Designing a minibinder for an alpha/beta hydrolase

The target is an alpha/beta hydrolase family protein from Gammaproteobacteria.

Target sequence: MATVVLVHGLWMPGRDMALLARRLRRAGYHPEIFRYPTTRAPASAHGAELAGFVTRLPAGEVHLVGHSLGGLVIRHALNRGIDRGIDRPGRVVTLGTPHRGSSVACALAGRRTTRWLLGRAWEDGLDGDLPPWTGDRELGTIAGTRPHGVGQFFGSLERPHDGTVAVAETRLPGVPHATVTASHMGLLFHREAARLTATFLATGAFGEQPA

Starting binder: DEDREIFKETISLMMKIAPRLQEEYRKRFGGSSHHHRSLKSLKPTMEDALKALQSDDYSKVESLLDSLEDSADDFNRSLVDLFRELYDFFEELD

In silico complex, binder last:
């Protein structure tokens, strides 16, 4: 039974991913939620902690699923190596992750009255300063298209967007991509998003046929 | 069950964060009286809807969401729609 490590987004406690974790358990995975204090350090530091967390898991396949900032933390973990001396195959899915940087976070960081909300989470990820994606694992990106949320008040969001992150911000060249009709938080609860996640973890593709 | 409690916790967290972010927006744009009234009127009804959700009073949640949707303006509609979306997902848990 392959392990799936779930990595939550900014300001979230980790339990916000528990429904997705339960849906992945029903799909035959062993889910683990990696919890971290999102604003206390840059995404690069949390990535190092995630790599250590994965190293301590039982041997075998380890998949990674990130929501929002959590997907950027995953990218840092992969850039630093998951395992010292143990090879850990697995796939990656990100939901609503601004792989190209976040225009909403940029707006928050540029304003003194809101910058404190980000803390250090702005650094090494949301600002667009990420290591290049090298393709060491198969990655699939899922974006939401329901513009429900407050992100658009802090900056111009290119449509379509999920109320926080634009679909365009979630894309990487040559990386499989899917959209669902959900807001940024709705991605964690949307049945199709969970199905697409499980399908990609199993096959490396999102598929086009309805389930 | 546990899934329902996770949803309630998530909805509550989002509804605490979102009005705070809107208030910071209002401060940046000079405190438009329309935007202030919009946020001020939204908060009590949202809090009542969250209390109804915690008490499993779903007919009351529906009534309060309908009221929010009927009174929503261009400024607060996105937040009201978020609440409706999350509640719709909550209803799908069975």

Every structure here is a computed model and every binding outcome a prediction, not a measurement.

Q: Does F89W, in helix 4 of the binder, leave its predicted affinity intact?

A: No, predicted affinity drops. The binder's Phe89 rests against Gly186, Phe189 and His190 of the target, whereas tryptophan keeps only His190. The larger ring probably fits this spot poorly, and new contacts from binder Tyr25 and Phe29 do not compensate. The starting design remains the template, the best design so far, on which each variant is built.

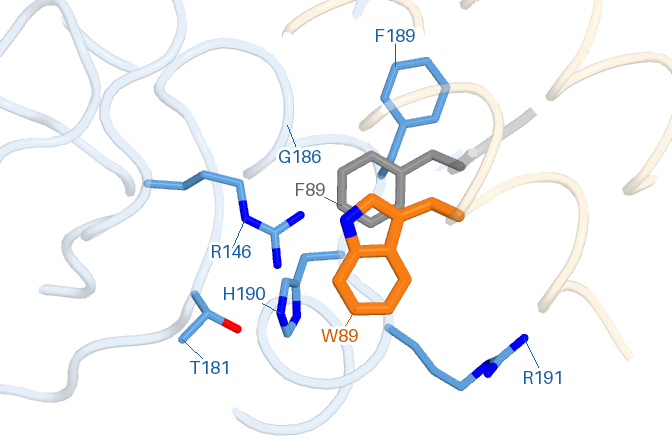
F89W, with the old side chain in gray, the new one in orange, and target residues including Gly186, Phe189 and His190 in blue. Each close-up shows one of several predicted models, with close polar atoms joined by dashes; the discussion ignores those that don't recur across predictions.

Q: Claim: L21G, in helix 1, makes a better predicted binder than the template. Agree or disagree?

A: Disagree; the two are predicted to be about equal. Leu21 lies against the target's Trp11, Val150 and Phe154, while glycine makes no lasting contact. The contacts do not explain why this loss costs so little. The template keeps its leucine.

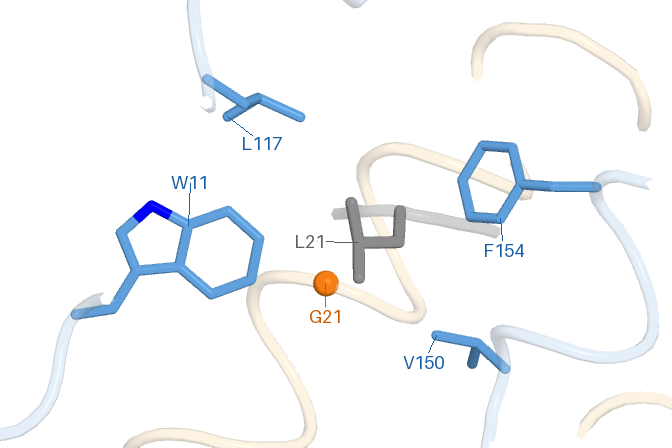
L21G beside target residues Trp11, Leu117, Val150 and Phe154.

Q: Should Y25D+F89A be considered a gain-of-binding variant?

A: No, it is predicted to lose binding. In helix 1, Tyr25 meets the target's Phe153 and Phe154; aspartate instead forms a salt bridge with target Arg111 and touches Thr113. Alanine at binder position 89 merely grazes target Phe189. Losing aromatic packing is a plausible cause, though the cost cannot be divided between the replacements.

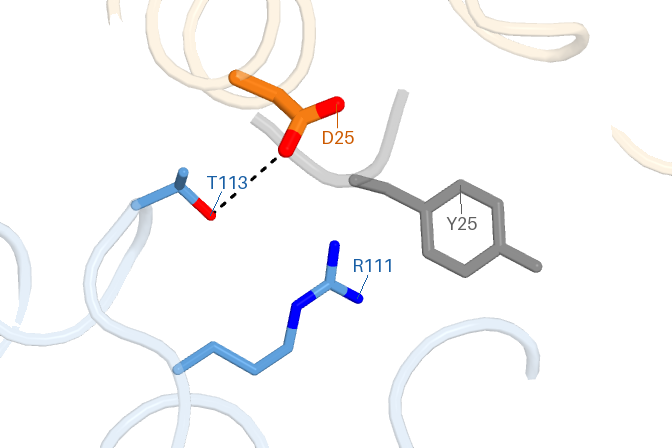
Y25D near target Arg111 and Thr113, with the old binder superimposed on the new pose.

Q: Is L13F+E85K likely to make the binder stickier toward the target?

A: No, it is predicted to be far less sticky, and it cannot be placed reliably on the target. In the template, Leu13 of helix 1 touches target Met12 and Pro13. Glu85 of helix 4 forms a salt bridge with target Arg146 and hydrogen bonds with His148 and Ser183. Lysine would bring a positive charge beside that arginine, a likely problem, although L13F may also contribute.

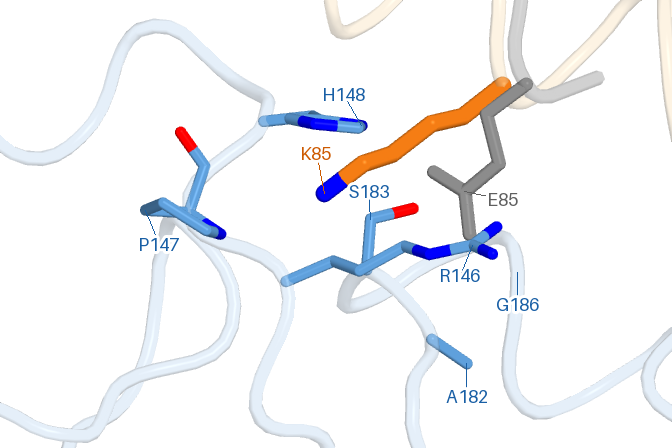
E85K laid onto the earlier design's pose, near target Arg146, His148 and Ser183.

Q: Does L13Q alone leave the predicted affinity intact?

A: Yes, the prediction is about the same. Glutamine leans on the target's Arg15 instead of Met12 and Pro13, and binder Gln22 loses touch with target Val150. Position 13 apparently tolerates a neutral polar side chain, but the replacement is not carried forward.

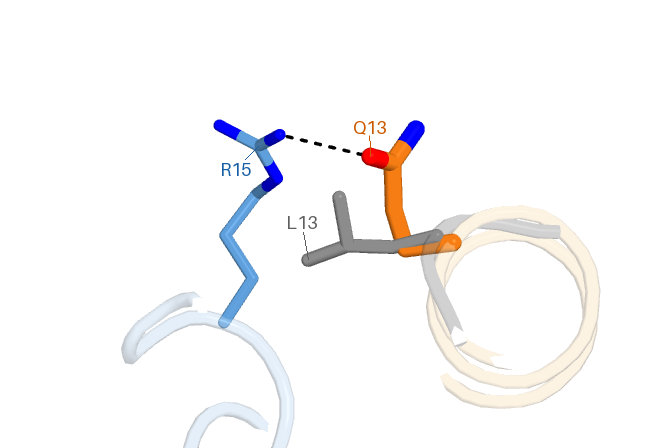
L13Q beside target Arg15, with the old binder superimposed on the new pose.

Q: Claim: the E9Q variant, altered in helix 1, binds better than the template. Agree or disagree?

A: Agree, it is predicted to bind better. Glu9 forms a salt bridge with the target's Arg15, while glutamine has no steady partner. Elsewhere, binder Phe29 gains packing against target Leu108 and Thr114, and binder Gln22 leaves target Val150. Exposed salt bridges are often worth little because water competes for both charges, and releasing this one may let the helix settle more favorably. E9Q joins the template.

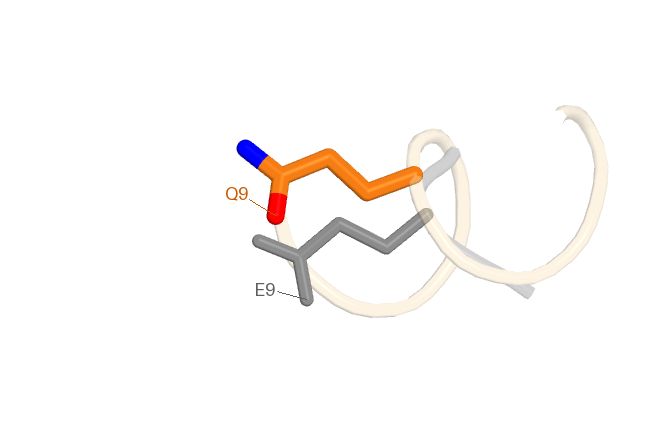
E9Q with the old binder superimposed on the new pose and no target residue near enough to draw.

Q: Should F89L count as a gain-of-binding variant?

A: No, it loses predicted binding. In this template, Phe89 contacts the target's Ala182, Gly186, Phe189 and His190. Leucine keeps all but Ala182, and contacts along helix 1 are rearranged, with both gains and losses. Hydrophobic character alone seems insufficient here; the shorter, branched side chain may fill the site less well.

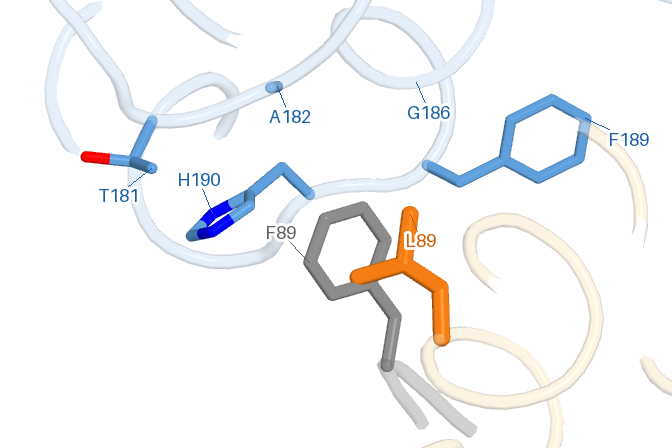
F89L among target residues Ala182, Gly186, Phe189 and His190.

Q: Is T10Q+L21H, a pair of replacements in helix 1, likely to make the binder stickier?

A: Yes, it is predicted to be stickier. Thr10 touches the target's Asp16 and Phe189; the longer glutamine keeps Phe189 and forms a hydrogen bond to the backbone of target Arg15. Leu21 touches only target Trp11 in this template, and histidine adds Met185. These gains appear to outweigh some packing lost by binder Ile6 and Leu13, but neither replacement can be credited alone. The template now carries E9Q+T10Q+L21H.

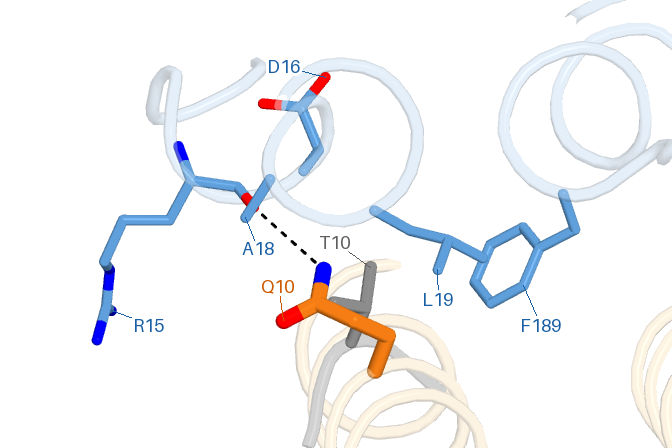
T10Q with target residues including Arg15, Asp16 and Phe189.

Q: Does R28F+F89M leave the binder's affinity intact?

A: Yes, predicted affinity holds about level. Arg28, in helix 1, touches only the target's Thr114, while phenylalanine also reaches Ala107, Leu108, Arg111 and Phe154. Methionine at binder position 89 keeps all of phenylalanine's partners, including target Ala182, so its flexible chain may be a fair substitute. A gain at one site could also be masking a loss at the other. The template is unchanged.

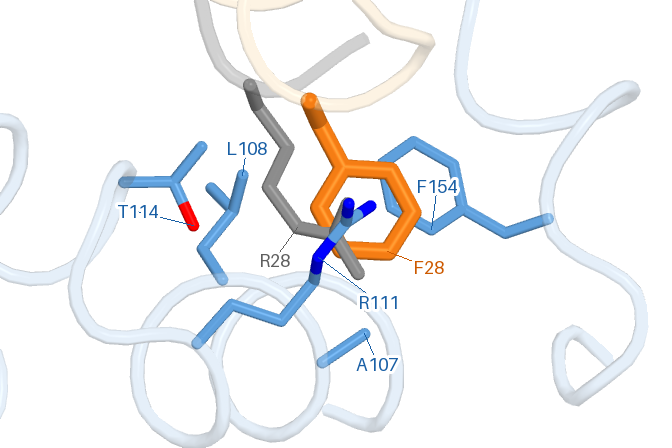
R28F with target Ala107, Leu108, Arg111, Thr114 and Phe154.

Q: Claim: R28F+F75G is a better binder than the template. Agree or disagree?

A: Disagree; its computed binding is about equal. Phe28 now lies against the target's Leu108 and Thr114. In helix 4, glycine gives up the contacts that Phe75 makes with target Val150 and Phe153. Either that ring contributes little or the two replacements offset each other. Neither is kept.

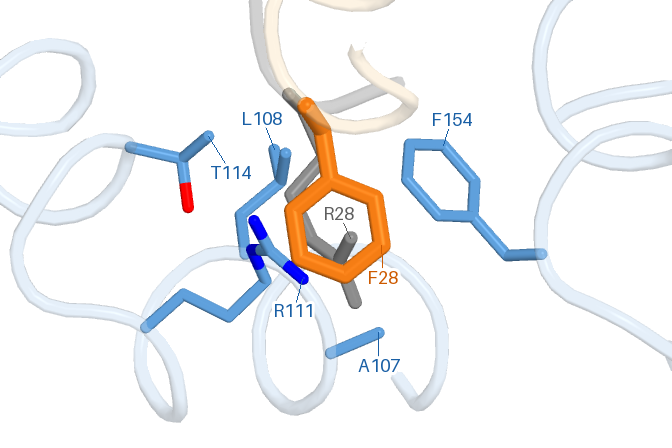
R28F in this variant, near target residues including Leu108 and Thr114.

Q: Should F7A+Y87F be considered a gain-of-binding variant?

A: No, it is expected to lose binding. Phe7 of helix 1 sits against the target's Leu19 and Phe189, whereas alanine scarcely reaches Phe189. The hydrogen bond from binder Gln10 to target Arg15 also disappears. Position 87, in helix 4, has no stable target contact with either ring, so F7A is the likelier cause, though it is not tested alone.

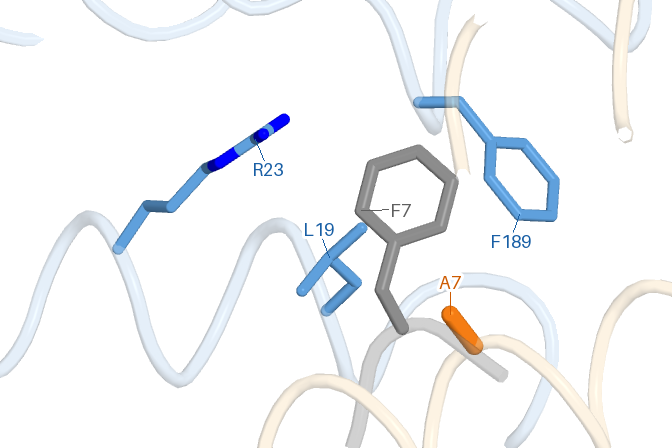
F7A beside target Leu19, Arg23 and Phe189.

Q: Is R28W+L86T likely to make the binder stickier?

A: No, the prediction is that it sticks less well. Tryptophan keeps arginine's contact with target Thr114 and adds Leu108. In helix 4, threonine touches target Phe189 just as Leu86 does, so the contacts do not explain the decline. Threonine is smaller, more polar and less suited to a helix than leucine, which may matter, but the bulky tryptophan could also be responsible.

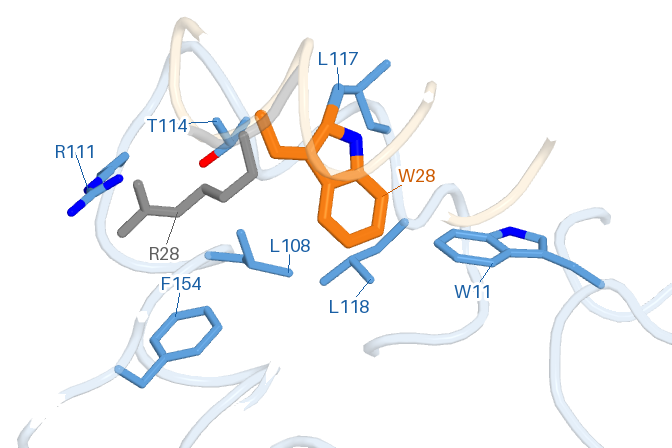
R28W among target residues including Leu108, Arg111 and Thr114.

Q: Does L82K, in helix 4, leave affinity intact?

A: No, predicted affinity falls sharply. The binder's Leu82 rests on the target's Met185, and with lysine there no dependable bound arrangement emerges. Because this replacement comes alone, the effect belongs to position 82. The probable reason is the cost of taking a charge out of water and pressing it against a nonpolar side chain.

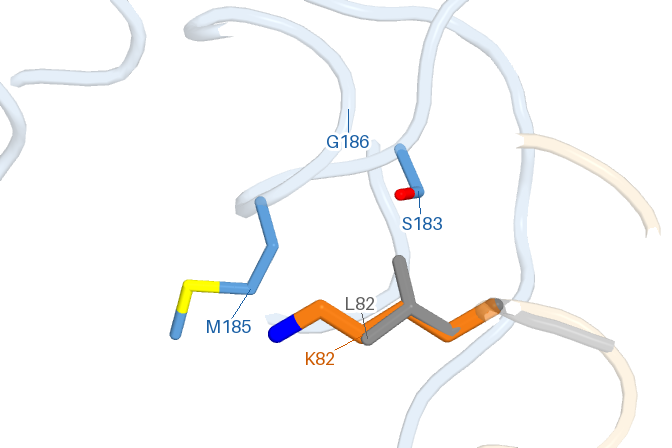
L82K laid onto the earlier design's pose, near target Ser183, Met185 and Gly186.

Q: Claim: E85Y improves on the template. Agree or disagree?

A: Disagree; it is predicted to bind far worse. Glu85 lies against the target's Arg146 and hydrogen-bonds to both the side chain and the backbone of Ser183. The variant's position on the target is too uncertain to read contacts from. A bulky, neutral tyrosine presumably cannot reproduce what a compact carboxylate does in this polar site.

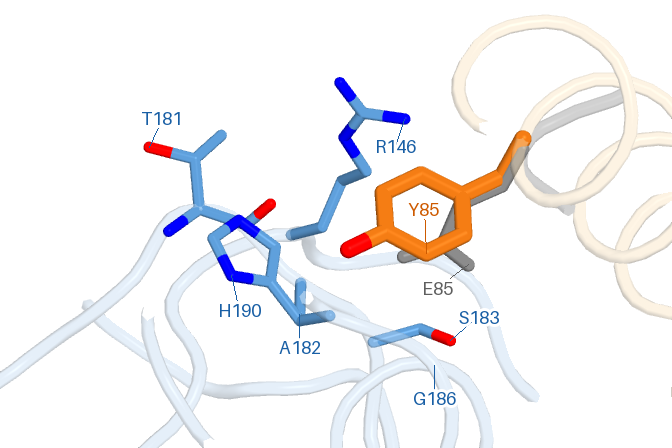
E85Y laid onto the earlier design's pose, with target residues including Arg146, Ser183 and His190.

Q: Should L82N+E85K be regarded as a gain-of-binding variant?

A: No, the predicted loss of binding is large, and no trustworthy complex is found. Asparagine puts a polar group where Leu82 meets target Met185, and lysine reverses the charge facing target Arg146 and Ser183. Their shares cannot be separated, but the result agrees with the sensitivity each position shows alone.

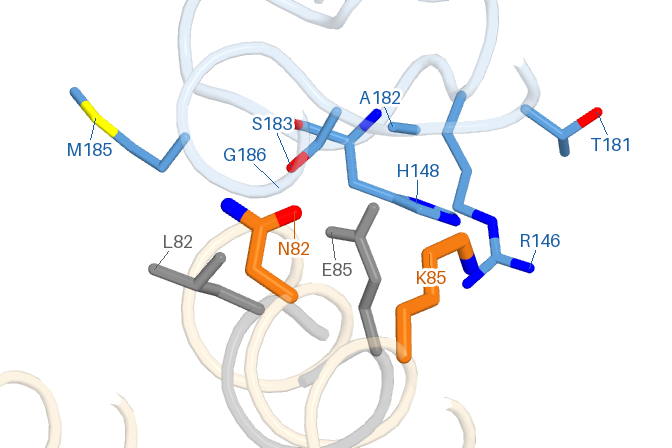
L82N+E85K laid onto the earlier design's pose, near target Arg146, Ser183 and Met185.

Q: Is L13E+F89Y likely to make the binder stickier toward the target?

A: No, it is expected to be less sticky. Glu13 forms a salt bridge with target Arg15, which leucine simply leans on. Tyr89 gains a hydrogen bond to the backbone of target Thr181 but loses Ala182, and binder Met14 parts from target Met12. The new polar interactions may not repay the lost packing and displaced water; either replacement could be the cause.

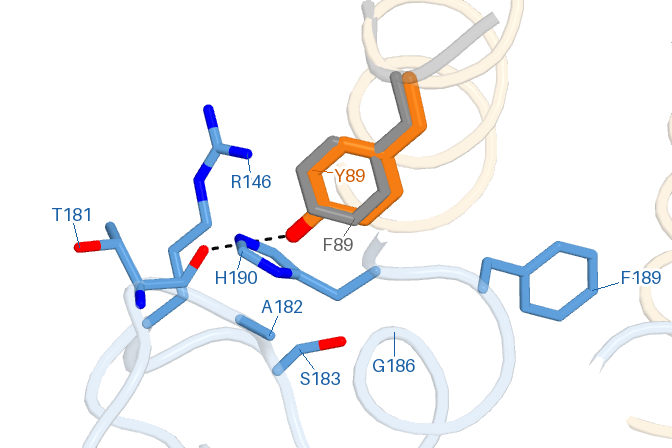
F89Y with target residues including Thr181, Ala182, Phe189 and His190.

Q: Does F7Y leave the binder's affinity intact?

A: No, computed affinity drops. Tyrosine keeps phenylalanine's contacts with the target's Leu19 and Phe189 and adds a hydrogen bond to the Phe189 backbone. Binder Ile6 gains target Leu19, but binder Met14 and Tyr25 lose target Met12 and Trp11, respectively. Accommodating the hydroxyl may shift helix 1 enough to loosen its packing farther along.

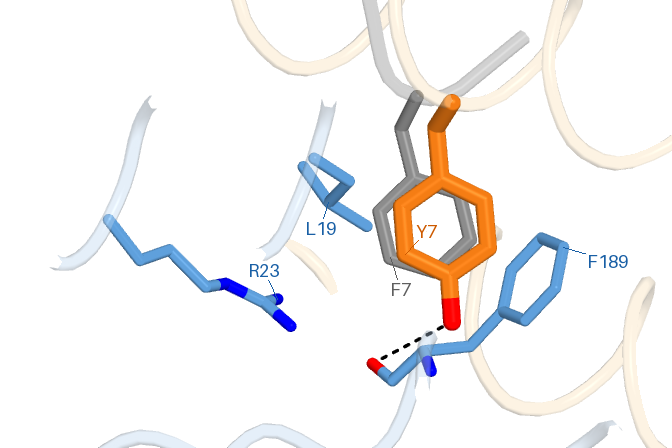
F7Y beside target Leu19, Arg23 and Phe189.

The best design overall is E9Q+T10Q+L21H. It is predicted to bind far better than the starting design, and its interface is modeled with confidence.

Final binder: DEDREIFKQQISLMMKIAPRHQEEYRKRFGGSSHHHRSLKSLKPTMEDALKALQSDDYSKVESLLDSLEDSADDFNRSLVDLFRELYDFFEELD

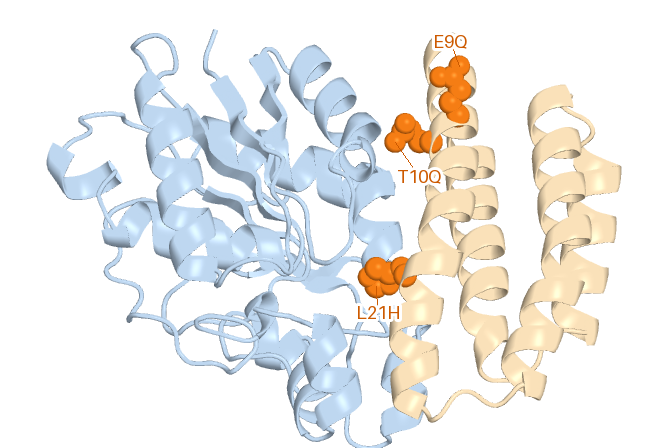
The whole final complex, with the target in pale blue, the binder in pale orange, and side chains that differ from the start as orange spheres.

For this target, the predictions favor a binder that engages through helices 1 and 4. The most sensitive positions tested are in helix 4, with leucine preferred at 82, against target Met185, and glutamate at 85, facing target Arg146 and Ser183. Around target Phe189, they favor plain phenylalanine rings at binder positions 7 and 89, with methionine a possible alternative at 89 and leucine the safer choice at 86. Along helix 1, they favor neutral glutamine at 9 and the pairing of Gln10, which reaches the backbone of target Arg15, with His21, which touches target Trp11 and Met185. Binder positions 13, 28 and 75 appear more forgiving, although the last two change only in paired replacements.

The predictions argue against lysine at 82, a positive or aromatic side chain at 85, tryptophan or leucine at 89, and tyrosine at 7. They also caution against adding a salt bridge or hydrogen bond at the expense of existing nonpolar packing, since a new contact need not bring better predicted binding.